# Tuning an antibody against a Bacteroidota sorting domain protein

The target is a secretion system C-terminal sorting domain-containing protein from Bacteroidota.

Target sequence: MDCPPAPKPFTDKCIQMHIESLQPMLVEDSSHLTVLDCTTGRLVLKVLDIQGRVAKTVVTSMEEGNQRIALNMSDLRSGVYVLNAFFRDSFIKSFRFTKQ

Starting antibody Fv, numbered sequentially along its heavy (H:) and light (L:) chains: VH: EVKLEESGGGLVQPGGSMKLSCAASGFLLKFFSMDWVRQSPEKGLEWVAEIKPKLQNFATNYAESVKGRFTISRDDSRSVVYLQMNNLKPEDTGIYYCTGVFSMYWGQGTTLTVSS VL: DIVLTQSPASLAVSLGQRATISCRASESVIKGGLIFLNWFQQKAGQPPKFLIYAASLLASGVPARFSGSGSGTDFSLIIHPVEEDDTAVYFCQQDKGVPHTFGGGTKLEIK

A model of the two together, with the target as the first chain:
């Protein structure tokens, strides 16, 4: 969601950031999340298995600007997963990935 | 154990309507995209429609052959996926499967026959 | 639309031998390093059964005599050694994008 440059103040719903990619999507031990135009705030990543159970939660504090977040996936069993990303408690994006 | 059970198939005249249901259990349906896939001797396996989870605003996609006639929907509180089919054509005849979680789960199918 | 072409349409293989089934995609099925090419087995009167994902990874409970290979547009399903229980139709499928598409199927018989 683009924040308007108008004089009105930002609201809590005006989140300045987007998640460009999760690379690689075929994961051996780690992957990286590319984040663009971020403001400060809390990023929560919930990793779900194919039954919808939370296999892993990653919580990190984001800085302003563009960032690549290293994600350690070495503790996951082989299989297919969904990563759901939340910034300041708002859903941003979902990714499918496969752990080898 | 994951289970998908389709129901609602039967015989219907061309131009008619039918609604299929898919009851899901053994996984948390609300986190996953769900699909309908149909199968006929003449065309084999054909993907029909998908509906994304609530986090993705229940976005839908349809095969070109069914756009405007079919509507996929879901009720996550009841763990059910639906396919409303209107203006049915003989070409829609086949076995309809409910599928989920990247095609990993399939039901047994329900048969739709569109014939006069 | 990504068209998947399977060959052969049918295949008869002696017990204990090797069966090779081909699937060719009209365009690449790779995104983000992940291969969106899956294989299914369908026995008479049953729904398709998930067999292989990401071109080469076995689904839970699938015997090691099944394997998959390939990259980009050319893929193979290999069954070795072939057993009586393998009589079925085999389908490839891509789910890189919508519409998700299936190959026409390959019927495997044990002679």
């Amino acid at each position: 969601m683009d924040c308007p440059p108008a004089p009105k103040p930002f609201t809590d719903k005006c989140i300045q950031m987007h998640i460009e990619s999760l690379q690689p999507m075929l994961v051996e031990d780690s992957s990286h999340l590319t984040v663009l135009d971020c403001t400060t705030g809390r990023l929560v990543l919930k990793v779900l298995d194919i039954q919808g159970r939370v296999a892993k939660t990653v919580v990190t504090s984001m800085e302003e600007g563009n960032q690549r977040i290293a994600l350690n996936m070495s503790d996951l069993r082989s299989g297919v997963y969904v990563l759901n990303a939340f910034f300041r408690d708002s859903f941003i994006k979902s990714f499918r990935f496969t752990k080898q | 154990e994951v289970k998908l059970e389709e129901s609602g198939g039967g015989l219907v005249q061309p131009g008619g309507s039918m609604k299929l249901s898919c009851a899901a259990s053994g996984f948390l349906l609300k986190f996953f995209s769900m699909d309908w896939v149909r199968q006929s001797p003449e065309k084999g396996l054909e993907w029909v429609a998908e509906i994304k989870p609530k986090l993705q605003n229940f976005a839908t996609n349809y095969a070109e052959s069914v756009k405007g006639r079919f509507t996929i929907s879901r009720d996550d509180s009841r763990s059910v996926v639906y396919l409303q089919m209107n203006n049915l054509k003989p070409e829609d005849t086949g076995i309809y499967y409910c599928t989920g979680v990247f095609s990993m789960y399939w039901g047994q199918g329900t048969t739709l026959t569109v014939s006069s | 639309d990504i068209v998947l072409t399977q060959s052969p349409a049918s295949l008869a293989v002696s017990l204990g031998q090797r069966a090779t089934i081909s699937c060719r995609a009209s365009e690449s099925v790779i995104k983000g390093g992940l291969i969106f090419l899956n294989w299914f087995q369908q026995k008479a009167g049953q729904p398709p059964k998930f067999l292989i994902y990401a071109a080469s990874l076995l689904a839970s409970g699938v015997p090691a005599r099944f394997s998959g290979s390939g990259s980009g547009t050319d893929f193979s399903l290999i069954i070795h050694p072939v057993e009586e229980d393998d009589t079925a139709v085999y389908f490839c499928q891509q789910d890189k994008g919508v519409p998700h598409t299936f190959g026409g199927g390959t019927k495997l018989e044990i002679k």

All structures and outcomes here come from computed predictions, not from measurements of affinity.

1. The first mutant combined H:Phe27His, L:Leu34Ser and L:Phe36Ala, and predicted binding was much weaker than for the starting design. In CDR-L1, serine kept the target's Met25 but lost Leu26, while alanine gave up the ring that had rested against Arg96. In CDR-H1, histidine only grazed the target's Gln51, and neighbouring H:Leu28 lost its backbone hydrogen bond there. With both loops affected, no single swap could be blamed. The starting design remained the current lead.

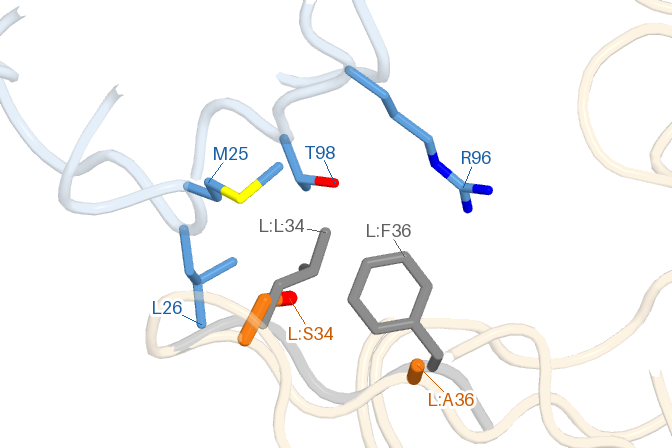
L:Leu34Ser and L:Phe36Ala near target Met25, Leu26 and Arg96, with old side chains in gray, new ones in orange and target residues in blue. Throughout, dashed lines are the polar contacts of just the one model drawn; the description keeps to bonds found in a majority of the models.

2. L:Tyr53Lys, a lone framework swap, was expected to hurt badly. The tyrosine had lain against the target's strand residues Val80 and Thr98, and with lysine the complex could not be modelled reliably. A flexible, charged side chain was probably a poor substitute for a broad ring on this partly nonpolar surface. The swap was dropped.

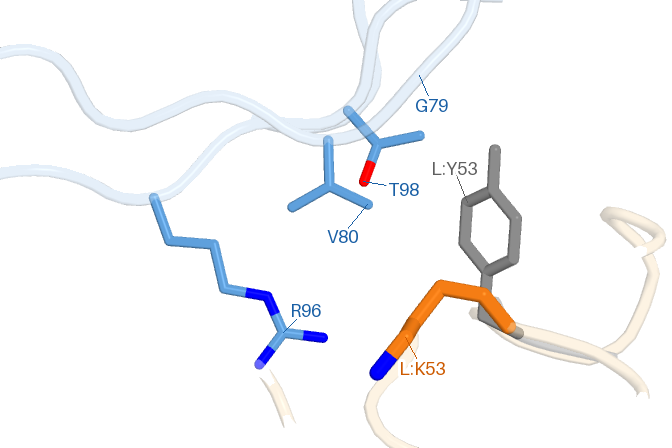
L:Tyr53Lys, superimposed on the earlier design's pose, near target Val80, Arg96 and Thr98.

3. With L:Gly32Asn and L:Ala59Tyr, the modelled interaction got stronger. Asparagine preserved the glycine's backbone hydrogen bond to the target's Met25 and added packing against Gln23 and Met25. In CDR-L2, tyrosine brushed the target's Ile50, where alanine had made no lasting contact. Either swap may have helped by covering more surface, and both entered the current lead.

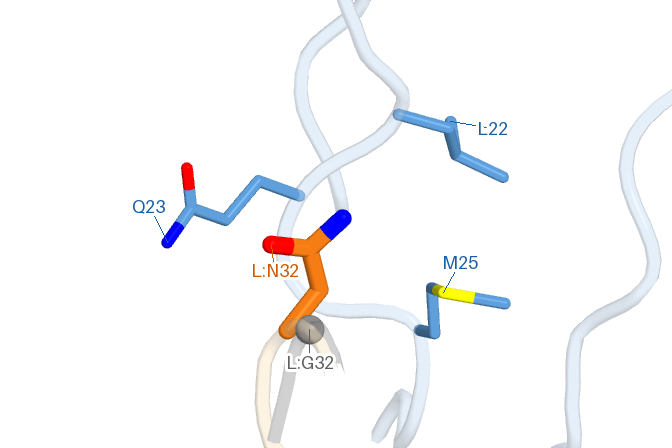
L:Gly32Asn beside target Leu22, Gln23 and Met25.

4. Next came H:Leu55Tyr, L:Phe36Leu and L:Tyr53Ile, which made predicted binding far weaker. In the current lead, H:Leu55 of CDR-H2 met the target's Phe86 and Phe91, L:Phe36 met Met25 and Arg96, and L:Tyr53 covered Val80 and Thr98. The mutant gave no trustworthy structure, so crowding in the heavy chain and the loss of light-chain rings were only possible explanations. None of the swaps was kept.

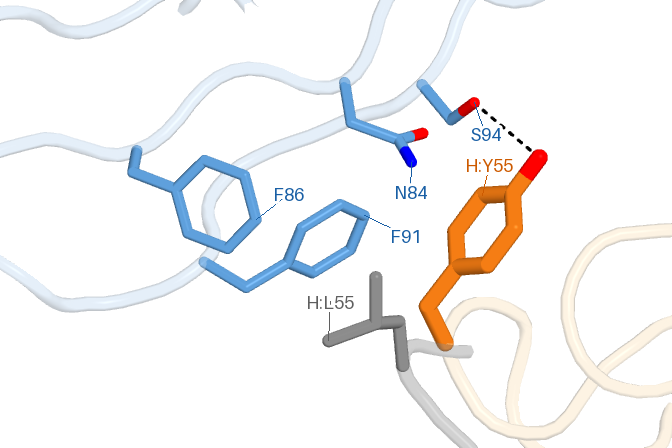
H:Leu55Tyr near target Asn84, Phe86 and Phe91.

5. On its own, L:Lys31Glu was expected to help. Both side chains only skimmed the target's Met25, so local contacts did not explain the gain. Elsewhere, H:Gly26 formed a backbone hydrogen bond to the target's Gln51, H:Tyr105 settled against Ile50 and L:Leu34 reached Thr98. The charge reversal in CDR-L1 may have shifted the overall fit. This mutant became the current lead.

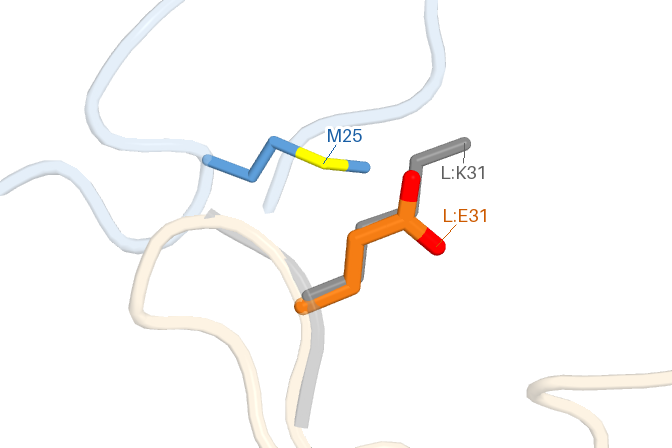
L:Lys31Glu next to target Met25.

6. H:Phe102Leu, H:Tyr105Asn and L:Leu34Ile together weakened the modelled interaction severely. In CDR-H3, H:Phe102 had spanned the target's Val80, Val82 and Arg96, while H:Tyr105 had touched Ile50 and hydrogen-bonded to its backbone. L:Leu34 had met Met25, Leu26 and Thr98. No dependable binding arrangement emerged, though shrinking both aromatic side chains was a plausible cause. The current lead stood.

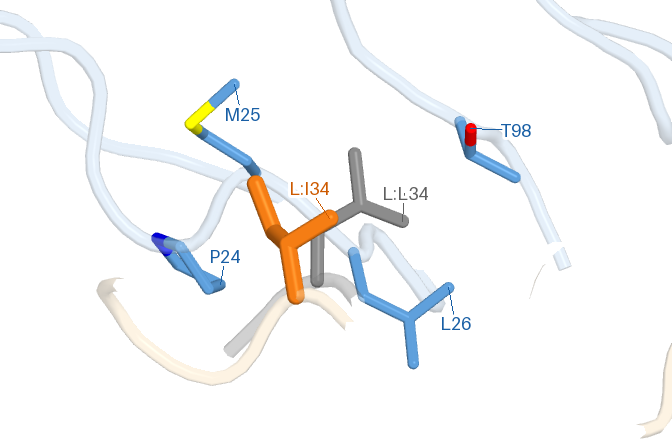
L:Leu34Ile, overlaid on the earlier design's pose, near target Met25, Leu26 and Thr98.

7. For L:Leu34Phe, L:Phe36Tyr and L:Tyr53Phe, predicted binding was much weaker. L:Phe34 retained the target's Met25 and Leu26 but traded Thr98 for Arg96, while L:Tyr36 made only faint contact with Met25 and Arg96. L:Phe53 still covered Val80 and Thr98 but lost the hydrogen bond that tyrosine made to the Gly79 backbone in the current lead. Having a ring at each position was evidently not enough, and the mutant was set aside.

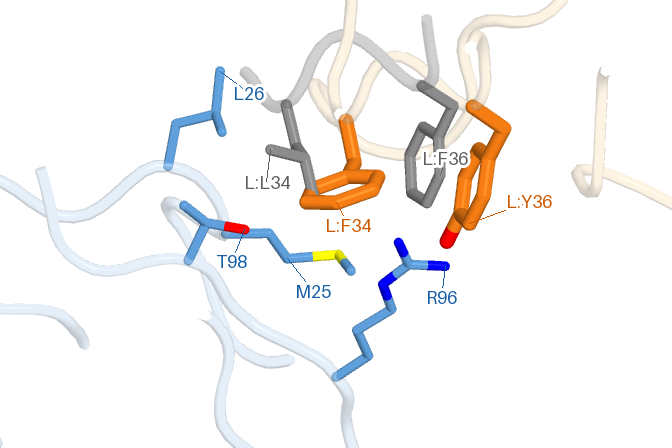
L:Leu34Phe and L:Phe36Tyr among target Met25, Leu26, Arg96 and Thr98.

8. The combination of H:Phe31Asn, H:Met104Ile and L:Lys96Tyr strengthened predicted binding. H:Asn31 kept the contact with the target's Leu48 and added a hydrogen bond to the Gly52 backbone, which phenylalanine's side chain could not make. H:Ile104 met Ile50 and Val80 as methionine had, and neither residue at L:96 consistently touched the target. Meanwhile, L:Asn32 gained a hydrogen bond to the Leu22 backbone and L:Glu31 moved against Met25, although L:Leu34 left Thr98. The new hydrogen bonds offered a plausible explanation, but no swap was isolated. All three joined the current lead.

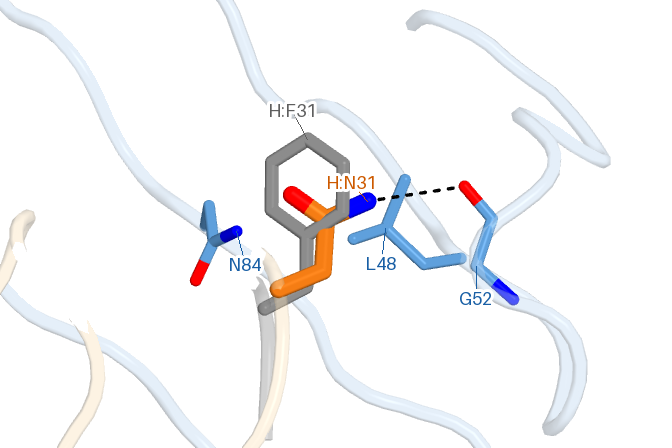
H:Phe31Asn near target Leu48, Gly52 and Asn84.

9. L:Asn32Tyr left the modelled interaction essentially unchanged. The ring extended the packing to the target's Ser21 and Pro24, and the backbone hydrogen bond with Met25 survived. However, the bond to Leu22 disappeared and L:Glu31 eased away from Met25. The extra surface seemed to offset those losses, and the current lead kept its asparagine.

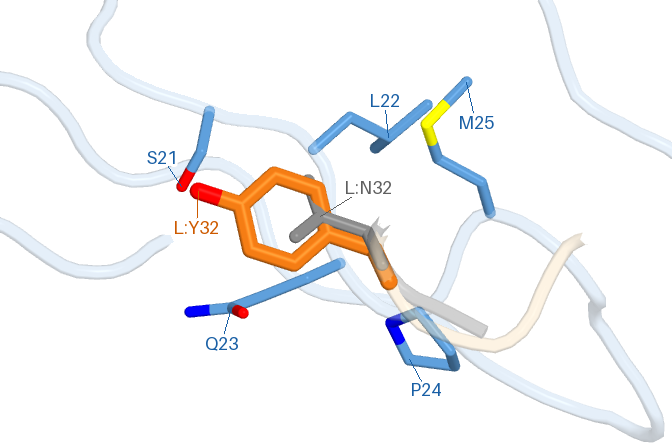
L:Asn32Tyr along target residues Ser21 to Met25.

10. Making H:Leu28Pro, H:Asn31Ser and H:Tyr105Phe was expected to hurt. Proline, which has no backbone NH, lost the hydrogen bond with the target's Gln51. Serine lost the bond to Gly52, and phenylalanine, lacking a hydroxyl, lost the bond to Ile50. H:Phe27 and H:Phe32 also slipped off Gln51. Every swap removed a link to the same target loop, which probably explained the decline. None was carried forward.

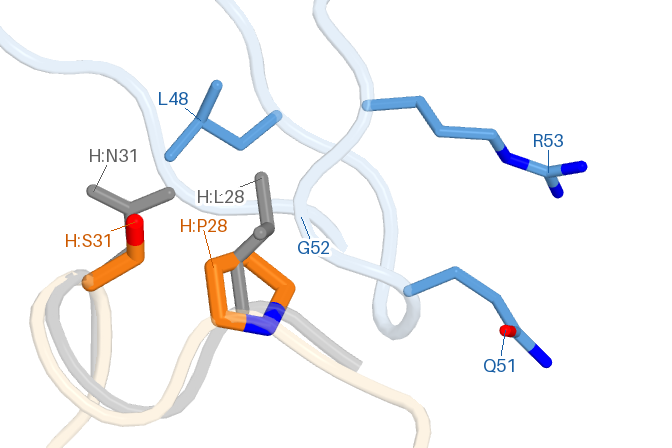
H:Leu28Pro and H:Asn31Ser near target Leu48, Gln51 and Gly52.

11. The modelled interaction got far weaker with H:Phe32Trp, H:Phe102Pro and L:Asp95Asn. H:Phe32 had nestled between the target's Ile50–Gly52 loop and Val82, and L:Asp95 in CDR-L3 had formed a salt bridge with Arg96. The swaps enlarged one ring, replaced the aromatic at H:102 and neutralised that charge. The resulting structure was too uncertain to show which mattered, and the current lead stayed.

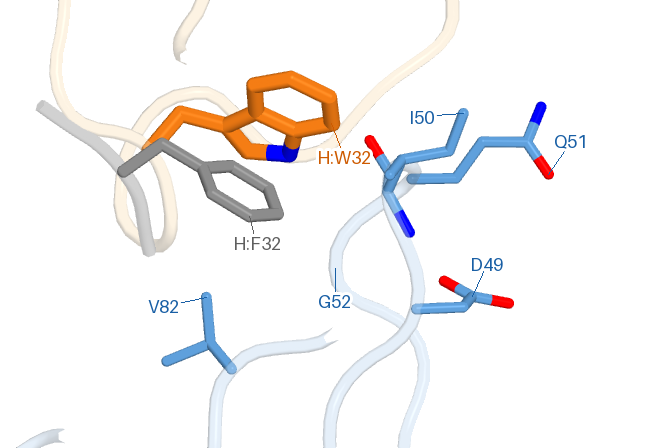
H:Phe32Trp, placed on the earlier design's pose, near target Ile50, Gln51, Gly52 and Val82.

12. Pairing H:Leu55Met with H:Phe102Leu made predicted binding much weaker. Methionine kept leucine's contacts with the target's Asn84, Phe86 and Phe91. H:Leu102, however, held only Arg96, losing Val80 and Val82, and H:Phe32 also lost Val82. This pointed to leucine being too small to cover the valine patch, although the swap was not tested alone. Both swaps were discarded.

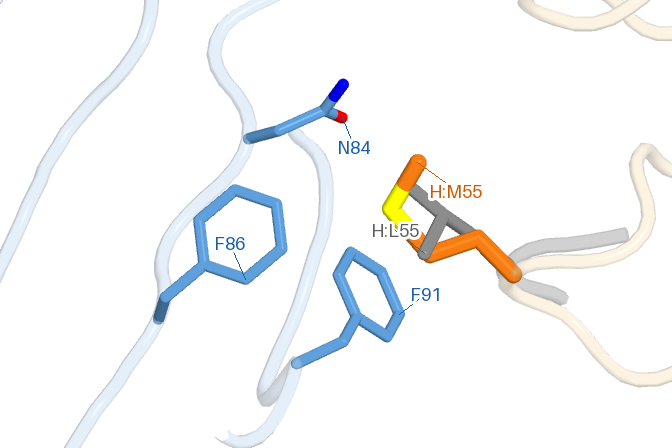
H:Leu55Met against target Asn84, Phe86 and Phe91.

13. H:Phe27Leu and the reversion L:Asn32Gly were together expected to hurt. Leucine still touched the target's Gln51. Glycine retained the backbone bond with Met25 but lost the packing against Gln23 and Met25 and the hydrogen bond to Leu22. Alongside mutants 3 and 9, this suggested that L:32 benefited from a side chain able to reach this stretch of the target. The current lead was unchanged.

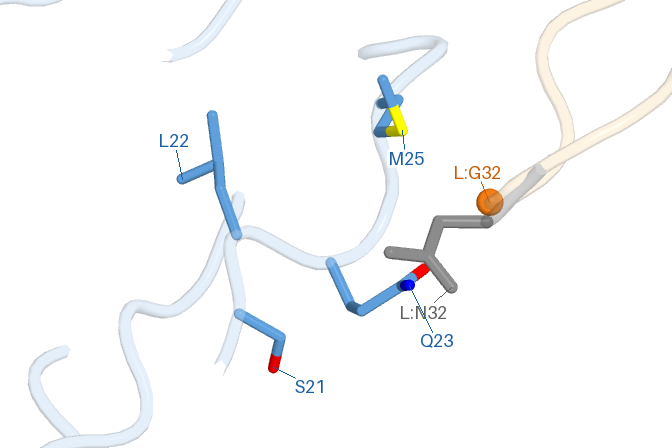
L:Asn32Gly beside target Leu22, Gln23 and Met25.

14. Predicted binding was weaker after H:Leu28Met and H:Tyr105Leu. Methionine preserved both the backbone bond with the target's Gln51 and the contact with Gly52. Leucine lost tyrosine's hydrogen bond and packing at Ile50, and adjacent H:Ile104 let go of Val80. The visible losses clustered in CDR-H3, making H:Tyr105Leu the likelier cause. Neither swap was retained.

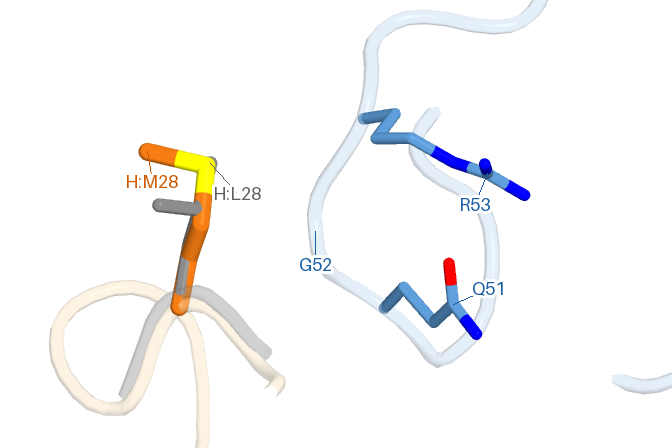
H:Leu28Met near target Gln51, Gly52 and Arg53.

15. A mutant carrying H:Phe102Glu and L:Tyr53Phe was expected to hurt greatly. It put a charge where a ring had covered the target's Val80 and Val82, and removed the hydroxyl that had bonded to Gly79. Glutamate might in principle pair with the target's Arg96, but burying it against valines would be costly. Without a reliable model of the complex, that remained an inference. The current lead held.

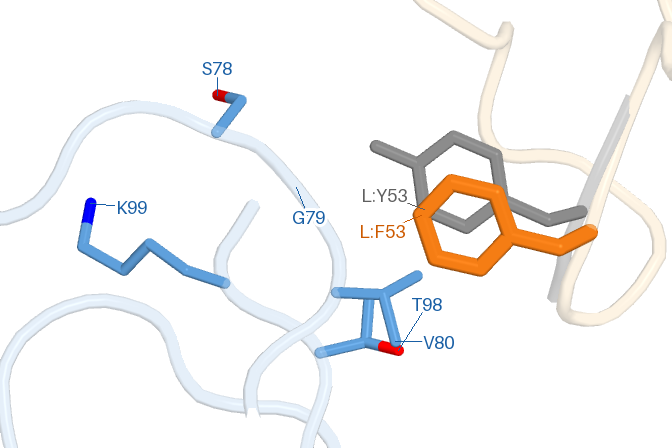
L:Tyr53Phe, superimposed on the earlier design's pose, near target Gly79, Val80 and Thr98.

16. With H:Tyr105Arg, L:Leu34Val and L:Asp95Gln, the modelled interaction got much weaker. Valine still reached the target's Met25 and Leu26, but arginine merely grazed Ile50, and glutamine reduced the Arg96 salt bridge to a hydrogen bond. H:Phe32, H:Ile104 and L:Glu31 also lost contacts with the target's Val82, Val80 and Met25, respectively. Weakening the polar anchors may have loosened the wider interface. The mutant was dropped.

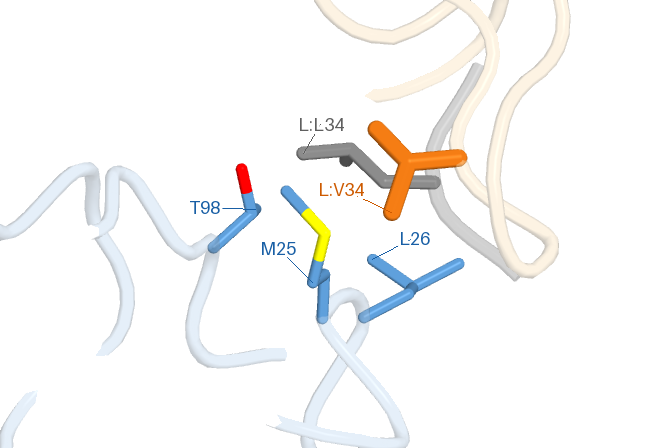
L:Leu34Val near target Met25, Leu26 and Thr98.

17. H:Gly26Asp, H:Phe102Arg and L:Asp95Phe left predicted binding far weaker. The glycine had only brushed the target's Gln51, whereas the other positions both contacted Arg96. Replacing that arginine's acidic partner and putting a positive charge beside it was probably unfavorable, though no credible structure emerged to check this. The current lead was kept.

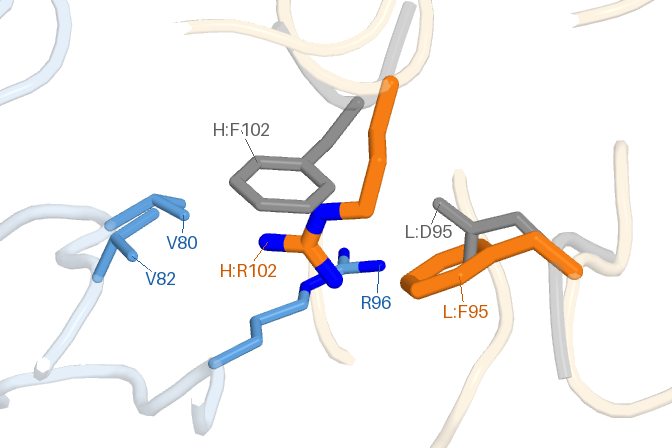
H:Phe102Arg and L:Asp95Phe, overlaid on the earlier design's pose, near target Val80, Val82 and Arg96.

18. Introducing H:Leu28Asn, L:Gly33Val and L:Ala54Asn weakened the modelled interaction. H:Asn28 kept its contacts with the target's Gln51 and Gly52. L:Val33 gained packing against Pro24 and Leu26, L:Asn54 reached Leu26, and L:Leu34 regained Thr98. Yet H:Asn31 and L:Asn32 lost their hydrogen bonds to the Gly52 and Leu22 backbones, and H:Gln56 left Phe91. The added packing apparently did not make up for these losses, and the swaps were not kept.

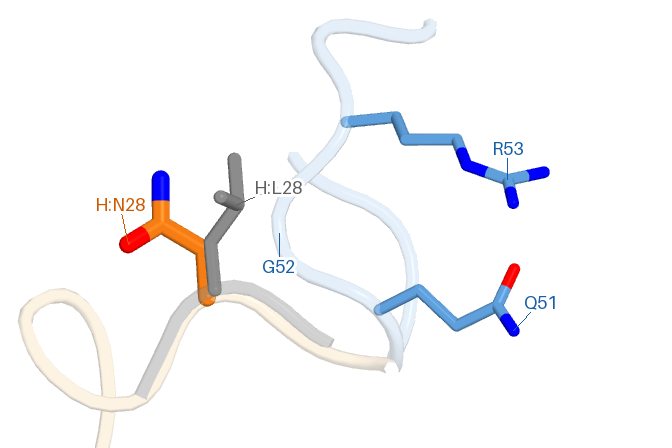
H:Leu28Asn near target Gln51, Gly52 and Arg53.

The best design overall was mutant 8, which carried H:Phe31Asn, H:Met104Ile, L:Lys31Glu, L:Gly32Asn, L:Ala59Tyr and L:Lys96Tyr. Its interface was modelled with confidence, and its predicted binding was much stronger than the starting design's.

Final sequence: VH: EVKLEESGGGLVQPGGSMKLSCAASGFLLKNFSMDWVRQSPEKGLEWVAEIKPKLQNFATNYAESVKGRFTISRDDSRSVVYLQMNNLKPEDTGIYYCTGVFSIYWGQGTTLTVSS VL: DIVLTQSPASLAVSLGQRATISCRASESVIENGLIFLNWFQQKAGQPPKFLIYAASLLYSGVPARFSGSGSGTDFSLIIHPVEEDDTAVYFCQQDYGVPHTFGGGTKLEIK

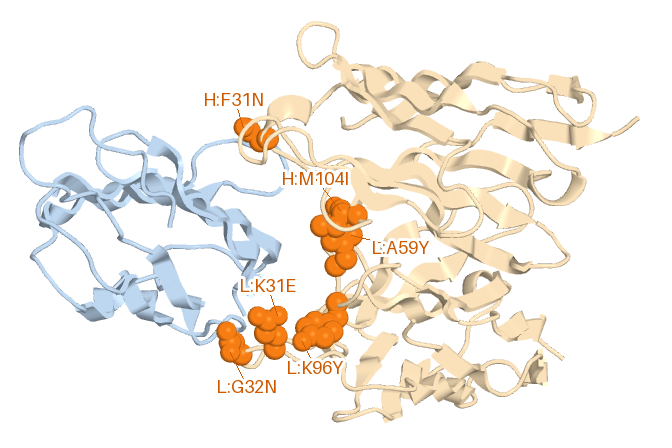
The whole final complex, with the target in pale blue, the binder in pale orange and side chains that differ from the start as orange spheres.

For this target, the predictions favored aromatic cover over the strands combined with hydrogen bonds to exposed backbone. H:Phe102 and H:Phe32 covered the target's Val80–Val82 patch, with L:Tyr53 alongside and bonded to Gly79. The target's Arg96 suited an acidic partner at L:95 and neighbouring phenylalanines at H:102 and L:36. Leucines at H:55 and L:34 served its Phe86–Phe91 and Met25–Leu26 patches.

At the target's Ile50–Gly52 loop, the predictions favored tyrosine at H:105, asparagine at H:31 and a backbone free to hydrogen-bond at H:28. Along its Ser21–Met25 stretch, asparagine and tyrosine served about equally at L:32, and glutamate was preferred to lysine at L:31.

The changes to avoid were lysine at L:53, smaller or charged residues at H:102, loss of the charge at L:95, and swaps that sacrificed hydrogen bonds to the target's backbone without adequate compensation. Only the first was tested alone, so the rest were inferred from combined swaps.